# Reshaping a minibinder against the ribonuclease P protein

The binder covered a mixed surface on its target, the ribonuclease P protein component from Chromatiaceae. A helix and neighboring strands presented a patch of nonpolar side chains, bordered by arginines and lysines, many of them in loops. The binder was a helical miniprotein of 82 residues. All structures and binding effects described here were predicted by computation, and none was measured.

Target sequence: MKQFGFTRLMRLVDPGDFKQIFAAGERVSSKAFTVLYHSNSLEYPRLGMAIPRKHFSRAVDRNRIKRLVRESFRQRQQVLGGRDLVVLSKPGINRHPNSDLLRCLERQWIGLVKQCSDS

Starting binder sequence: MFEEAFKFLDELGIEFDFKSEIENPKKYADMFNTLYLFLKARLKRAEASAEKDEELIEDYKTYGEKAEELAIAFFEAWKKNQ

Structure prediction before any mutation:
Amino acid sequence: MKQFGFTRLMRLVDPGDFKQIFAAGERVSSKAFTVLYHSNSLEYPRLGMAIPRKHFSRAVDRNRIKRLVRESFRQRQQVLGGRDLVVLSKPGINRHPNSDLLRCLERQWIGLVKQCSDS
Amino acid sequence: MFEEAFKFLDELGIEFDFKSEIENPKKYADMFNTLYLFLKARLKRAEASAEKDEELIEDYKTYGEKAEELAIAFFEAWKKNQ
């Protein structure tokens, strides 16, 4: 177990936390993802995902997207701060190369942080 | 009922950690009701779009109906344990 980078505490896995995000979360959208986010009272971010099975014809593609989102989140933990986030995939996501998907996520992370900083 | 809820969440690709936490019907009732309302709002937006995505609209309808059904089931289970 570790520590540095990503821990179990950074997973959004409780029904109550998902409820809060769906009820009160702010949104940043791109062609590939909708990112819901909501301030938490922790000093670190937590990530949940909603990556519907039917957006993919192959399980390997779905697992690739999940891994890509987790890695992008892991690299941006310090910037994301005390926020709970849920990443939802959009239909057609499998048509985009990994570099475009990473670019979408990066812009979405920056966008949601900038919104909070400007208030 | 938990088995049915977990199948639905798996279809949506929502991942829960099933550690040693005691399952709480009220938490699930609240979560599914909120998910239902979220999907209902997304459905309204999708139906108002100039370029309708009929597959997305059908997903929001189907998932919303299941979320509502599960919310009611968990709410009733919680009431019986009061």

Each round made one or two substitutions in the incumbent, the best design up to that point, and compared the variant with it.

## Round 1: positions 28 and 38

Y to A at position 28, together with F to K at position 38, came out far behind in the prediction. On the binder's second helix, Y28 had rested on target P15, and F38 had lain against target F22, L36 and L88. The variant could not be placed reliably. Removing one ring and pushing a charge into a nonpolar patch could each have been costly, but their effects could not be separated.

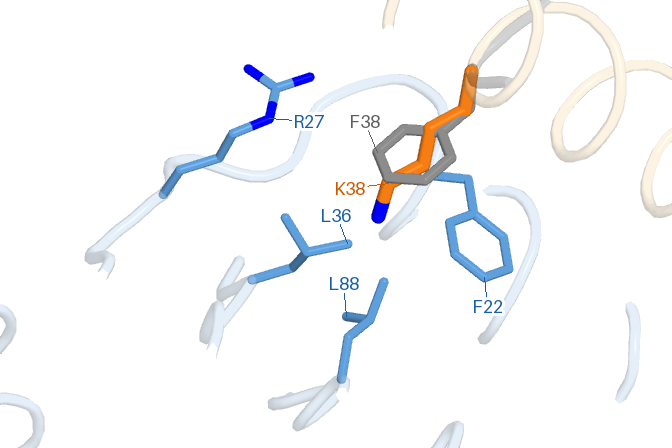
F to K at position 38, overlaid on the incumbent's pose near target F22, R27, L36 and L88, with the old side chain gray, the new one orange and target residues blue. In every panel, a dashed line is a polar contact in that particular model; some don't hold up in repeat predictions, and the text doesn't count them.

## Round 2: position 53

D to V at position 53 scored far below the incumbent. This aspartate, in a binder loop, had only grazed target P91, yet the variant had no dependable binding mode. So marginal a contact did not explain the loss; possibly the branched valine suited the loop's shape poorly.

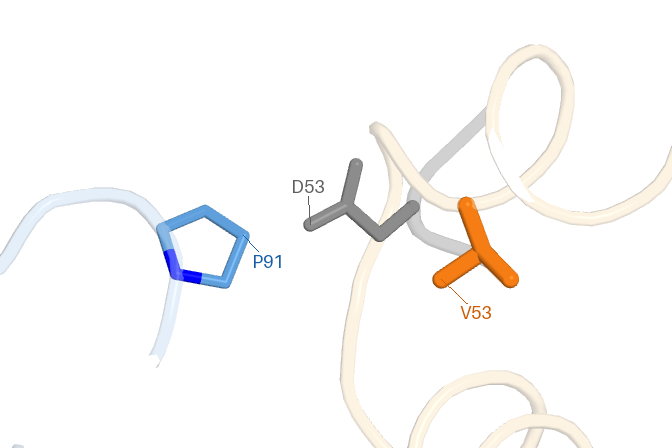
D to V at position 53, overlaid on the incumbent's pose beside target P91.

## Round 3: positions 11 and 35

E to Y at position 11 and L to V at position 35 were jointly predicted to destabilize the complex. E11, in the binder's first helix, had leaned on target R53 and shared a backbone hydrogen bond with it, while binder L35 had touched target F22. The variant's placement was uncertain, and either the lost acid or the shorter nonpolar side chain might have been responsible.

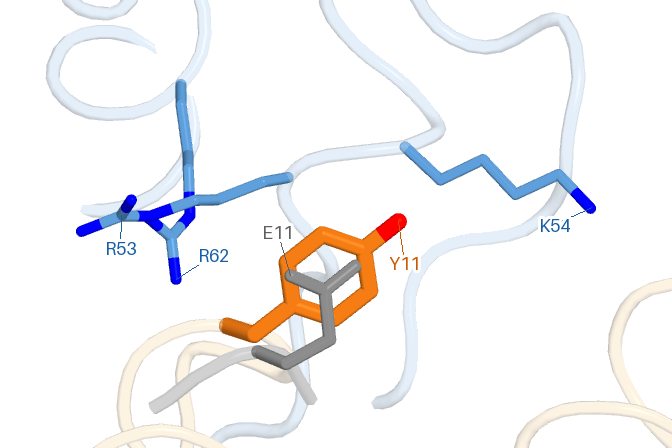
E to Y at position 11, with target R53, K54 and R62.

## Round 4: position 11

E to R at position 11, made alone, came out behind in the prediction. Where the glutamate had sat against target R53, no reliable contacts could be assigned to the arginine. A positive charge was probably unwelcome so near target R53 and K54.

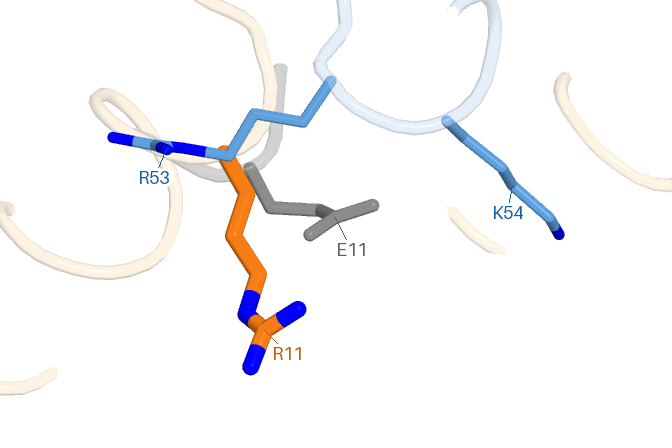
E to R at position 11, with target R53 and K54.

## Round 5: position 30

D to Q at position 30 scored level with the starting design, which remained the incumbent. Both side chains reached from the second helix to lie against target K19. The aspartate had formed no salt bridge there, which may be why its charge was dispensable.

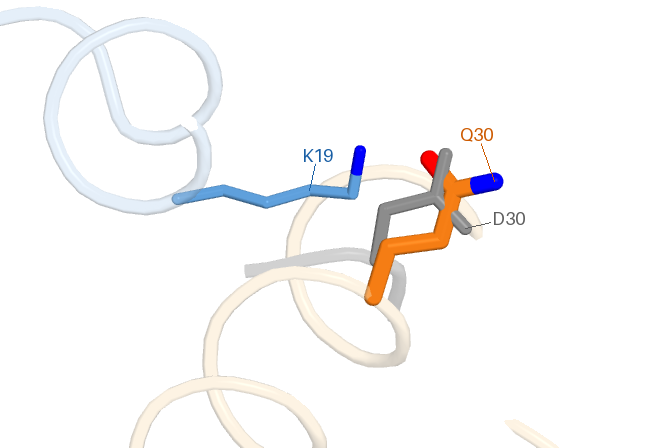
D to Q at position 30, beside target K19.

## Round 6: position 38

F to Y at position 38 was predicted to stabilize the complex and was carried forward. The tyrosine kept the contacts with target F22 and L36 but gave up the one with L88. Elsewhere, binder D17 gained a backbone hydrogen bond to target V13, binder E55 met target P91, and binder K19 no longer sat near the like charge of target R8. The hydroxyl had no evident partner, so the benefit may have come from a small resettling of the whole binder.

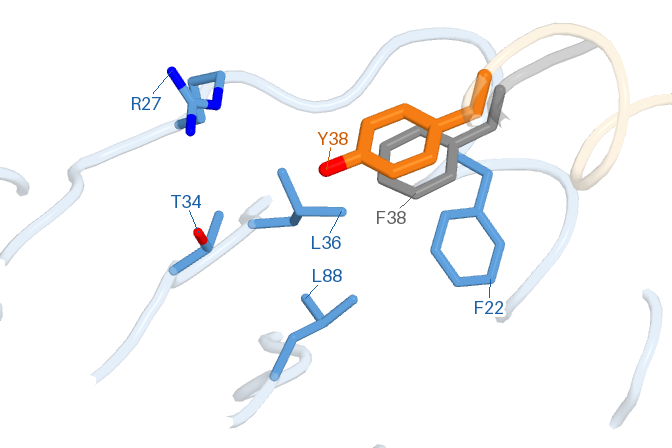
F to Y at position 38, among target F22, R27, T34, L36 and L88.

## Round 7: position 13

With G to F at position 13, the design scored far below the incumbent. The glycine, in the loop after the binder's first helix, had skimmed target M49, A50, I51 and R62, and the variant found no convincing pose. Next door, binder E11 and L12 hydrogen-bonded to the target backbone, an approach that probably left no room for a ring.

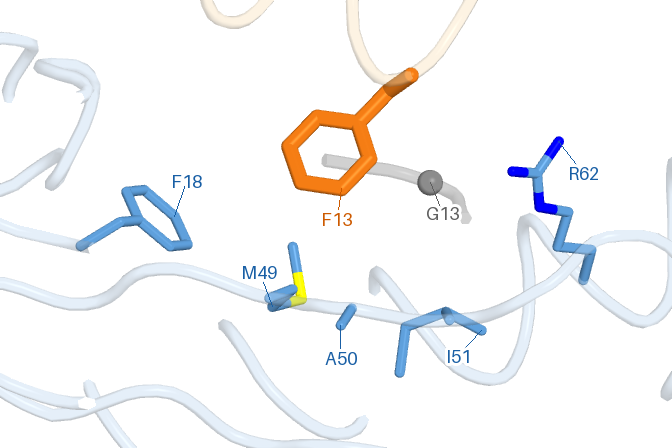
G to F at position 13, overlaid on the incumbent's pose near target F18, M49, A50, I51 and R62.

## Round 8: position 42

R to E at position 42 came out ahead in the prediction, giving a new incumbent. The arginine, on the second helix, had held a positive charge close to target R27. The glutamate lay against R27 and formed a salt bridge, so the likely gain was a repulsion turned into an attraction. Binder R45 also settled against R27, leaving a pair of like charges nearby.

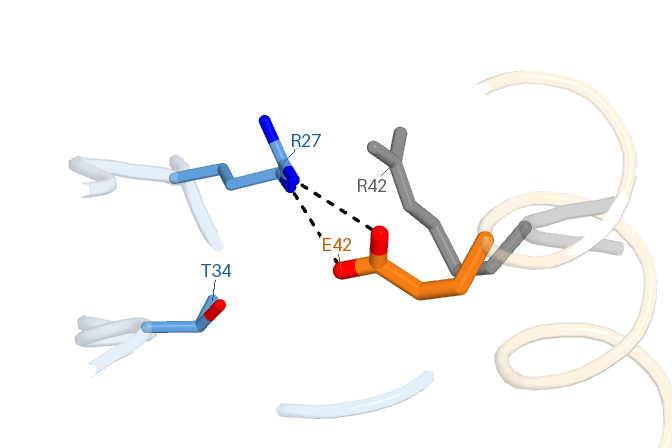
R to E at position 42, with target R27 and T34.

## Round 9: position 13

G to I at position 13 was predicted to destabilize the complex severely. The glycine had brushed target M49 through P52 as well as R62, whereas the isoleucine variant could not be positioned with confidence. An aromatic and an aliphatic side chain had now fared alike, suggesting that the loop needed glycine's small size or its backbone freedom.

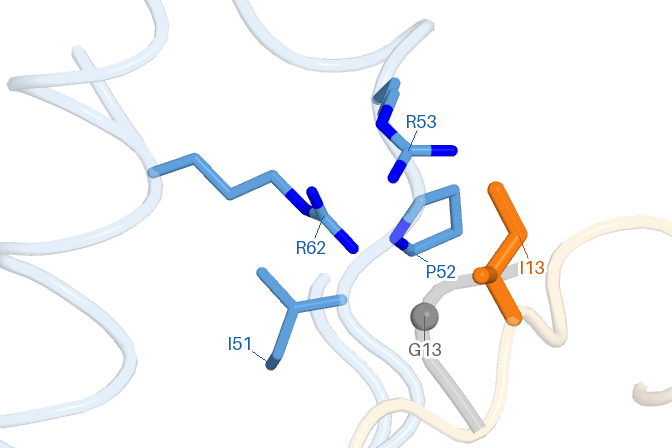
G to I at position 13, with target I51, P52, R53 and R62.

## Round 10: position 34

T to A at position 34 scored above the incumbent and was kept. The threonine had faced target K19, F22 and A23 from the second helix. Alanine retained K19 and A23, while binder F16 lost its contact with target V13. No new contact accounted for the gain, but alanine favors helices more than threonine does, and it may have fitted more easily against the target's helix.

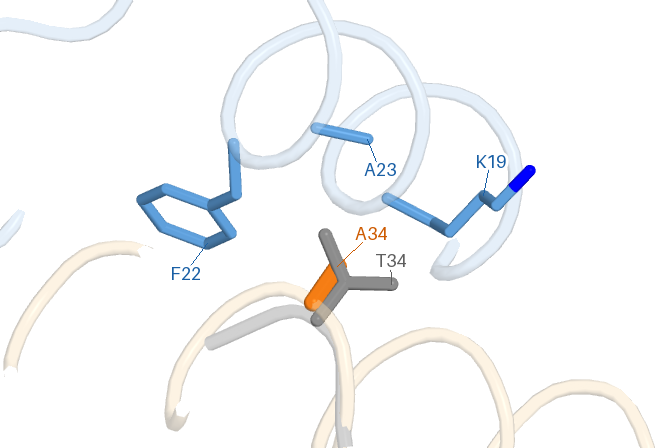
T to A at position 34, facing target K19, F22 and A23.

## Round 11: positions 16 and 21

F to M at position 16, combined with E to I at position 21, came out ahead in the prediction, and both loop substitutions were carried forward. Methionine covered target P15 and F18, as phenylalanine had. Binder E21 had touched target P15 and sat near the like charge of target D14, whereas the isoleucine made no consistent target contact. Binder K27 gained a contact with P15. Relief of repulsion and a more adaptable side chain at position 16 were both plausible causes, but neither was tested alone.

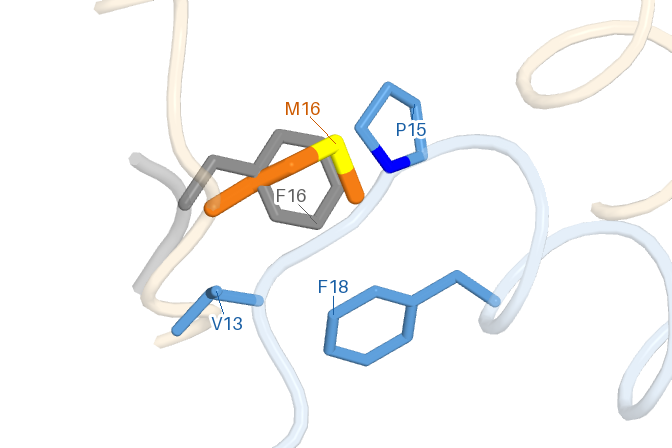
F to M at position 16, with target V13, P15 and F18.

## Round 12: position 31

M to F at position 31 left the prediction about where it was, so methionine stayed. From the second helix, both side chains reached target P15, F18, K19 and F22. Binder A34, which touched F22 again in the incumbent, lost that contact. The ring apparently covered nothing that methionine had missed.

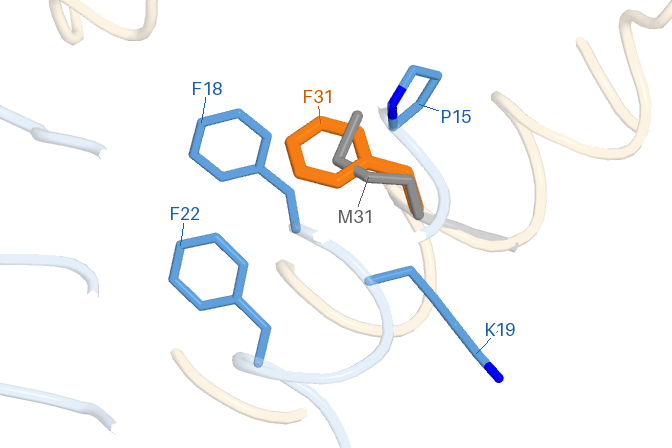
M to F at position 31, against target P15, F18, K19 and F22.

## Round 13: position 35

L to F at position 35 scored on a par with the incumbent and was not retained. Either residue rested on target F22, and a new contact between binder L12 and target P52 brought no clear advantage. Leucine seemed to supply enough nonpolar surface already.

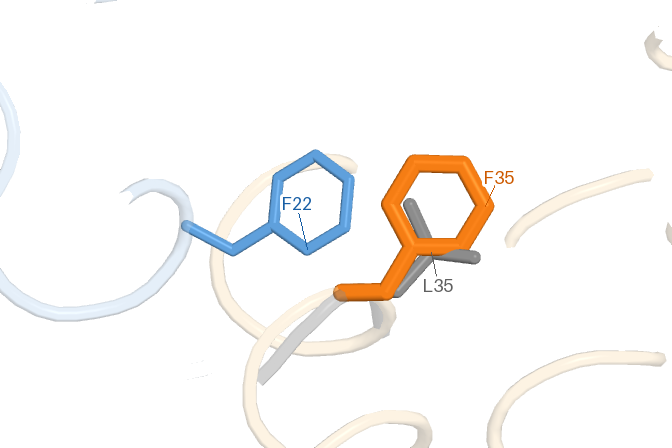
L to F at position 35, beside target F22.

## Round 14: position 15

E to Y at position 15 was predicted neither to stabilize nor to destabilize the complex appreciably, and the incumbent stood. The loop glutamate had formed salt bridges with target R11 and R70, while tyrosine scarcely reached R11. Binder D17 also lost its hold on target V13, and binder M31 on target F22, though binder L56 picked up target K90. The contacts did not explain why these losses cost so little, although exposed salt bridges often contribute less than their appearance suggests.

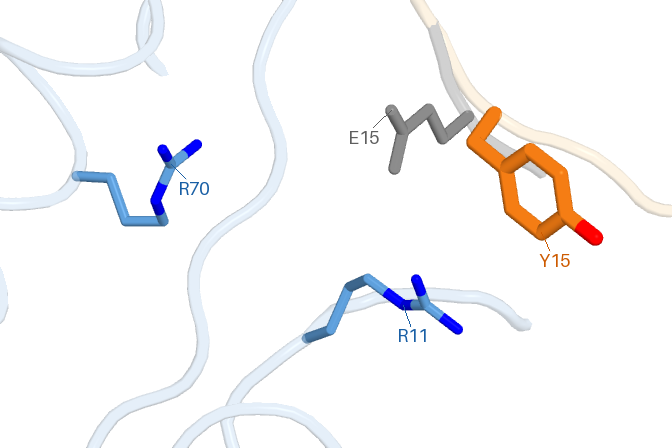
E to Y at position 15, with target R11 and R70.

## Round 15: position 11

E to D at position 11 came out even in the prediction and was not adopted. Aspartate preserved the backbone hydrogen bond with target R53 and formed a salt bridge to it, but lacked glutamate's packing on R53 and its hydrogen bond to the backbone of target K54. Set beside the tyrosine and arginine variants, this suggested that negative charge mattered more here than length.

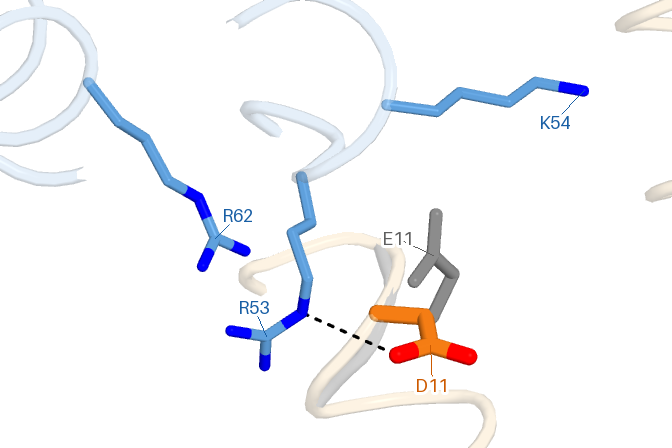
E to D at position 11, with target R53, K54 and R62.

## Round 16: position 63

Y to W at position 63 scored about the same as the incumbent, which was kept. On the third helix, either ring lay against target P52 and K54. Binder D10 moved a backbone hydrogen bond from target R62 to R53, and binder E15 gained a salt bridge with target K66, but the larger ring itself found no new partner.

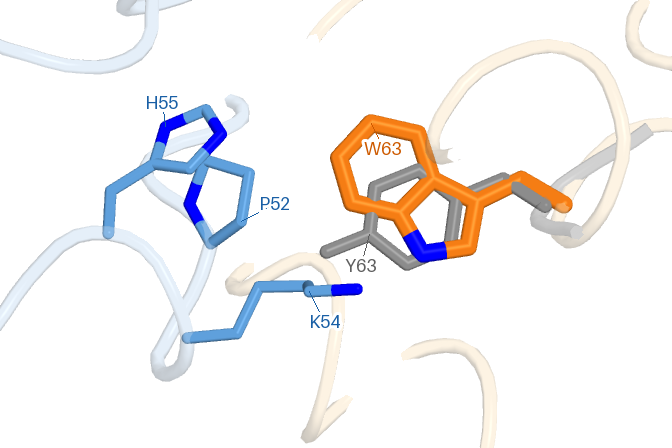
Y to W at position 63, with target P52, K54 and H55.

## Round 17: position 45

R to D at position 45 made no clear difference to predicted stability, and arginine remained. On the second helix, a like-charge contact with target R27 gave way to a salt bridge. A similar reversal had helped at position 42, so perhaps binder E42 already satisfied R27, or the lost arginine packing offset the attraction.

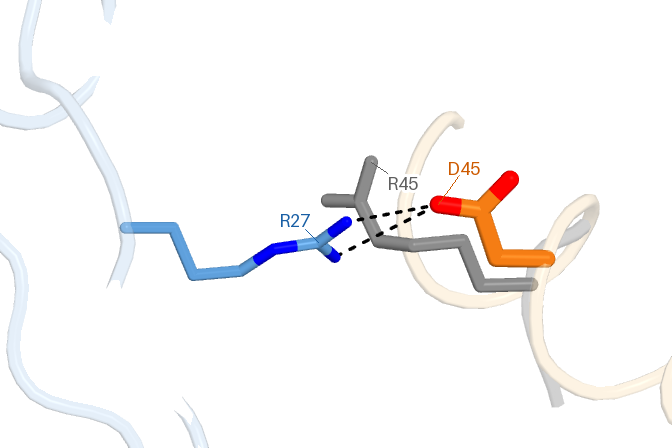
R to D at position 45, beside target R27.

## Round 18: position 63

Y to H at position 63 finished level in the prediction and was set aside. Histidine kept the contact with target P52 and lost the one with K54. With three different rings performing alike, the K54 contact from this position appeared optional.

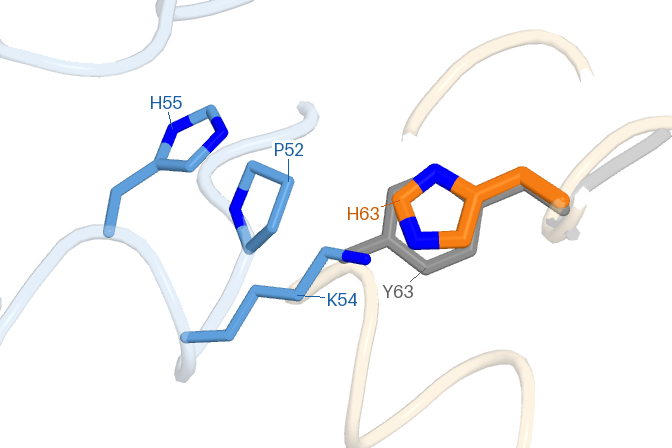
Y to H at position 63, with target P52, K54 and H55.

## Round 19: position 55

E to Y at position 55 scored alongside the incumbent without displacing it. Both side chains, near the start of the third helix, touched target P91. This peripheral contact seemed indifferent to the choice between an acid and a ring.

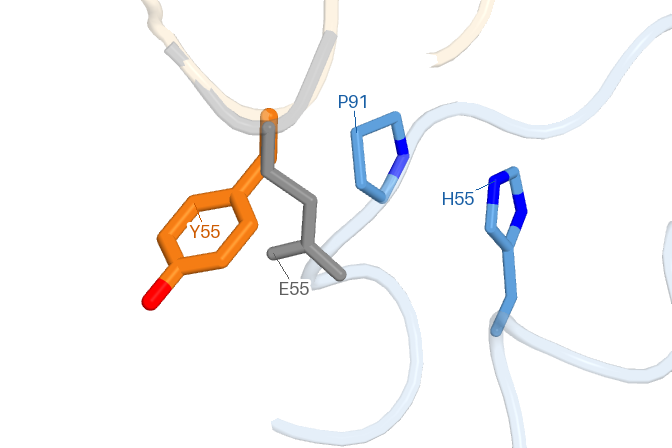
E to Y at position 55, with target H55 and P91.

## The resulting design

The best design was the incumbent from round 11, which came out far ahead of the start in the prediction and had a confidently modelled interface. It carried F to M at position 16, E to I at position 21, T to A at position 34, F to Y at position 38 and R to E at position 42.

Final binder sequence: MFEEAFKFLDELGIEMDFKSIIENPKKYADMFNALYLYLKAELKRAEASAEKDEELIEDYKTYGEKAEELAIAFFEAWKKNQ

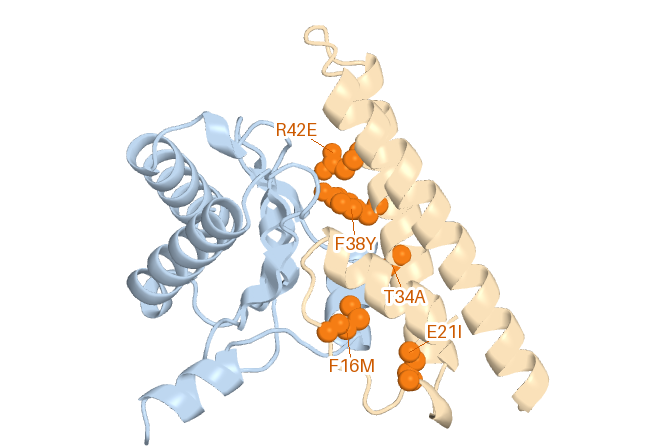
The whole final complex, with the target pale blue, the binder pale orange and the side chains that differ from the start as orange spheres.

## What this target wants from a binder

The predictions favored a largely nonpolar face over target P15, F18, F22 and L36, supplied by binder I14, M16, Y28, M31, L35 and Y38. Tyrosine was preferred to phenylalanine at position 38, and alanine to threonine at position 34, opposite the target's helix. Phenylalanine at position 31 or 35 was tolerated but added nothing.

Around that face, they favored an acid at binder position 42 for target R27, and either acid at position 11 for target R53. Removing the acid at position 21, near target D14, was favored in combination with methionine at position 16. Binder positions 15, 30, 45, 55 and 63 accepted the replacements tried, and extra salt bridges did not reliably improve predicted binding.

The changes to avoid, by these predictions, were bulk in place of binder G13, valine in place of binder D53, a positive charge at position 11, tyrosine there combined with valine at position 35, and the joint loss of the rings at positions 28 and 38. Binder G13 and D53 hardly touched the target, so a light contact was no sign that a position was free to change.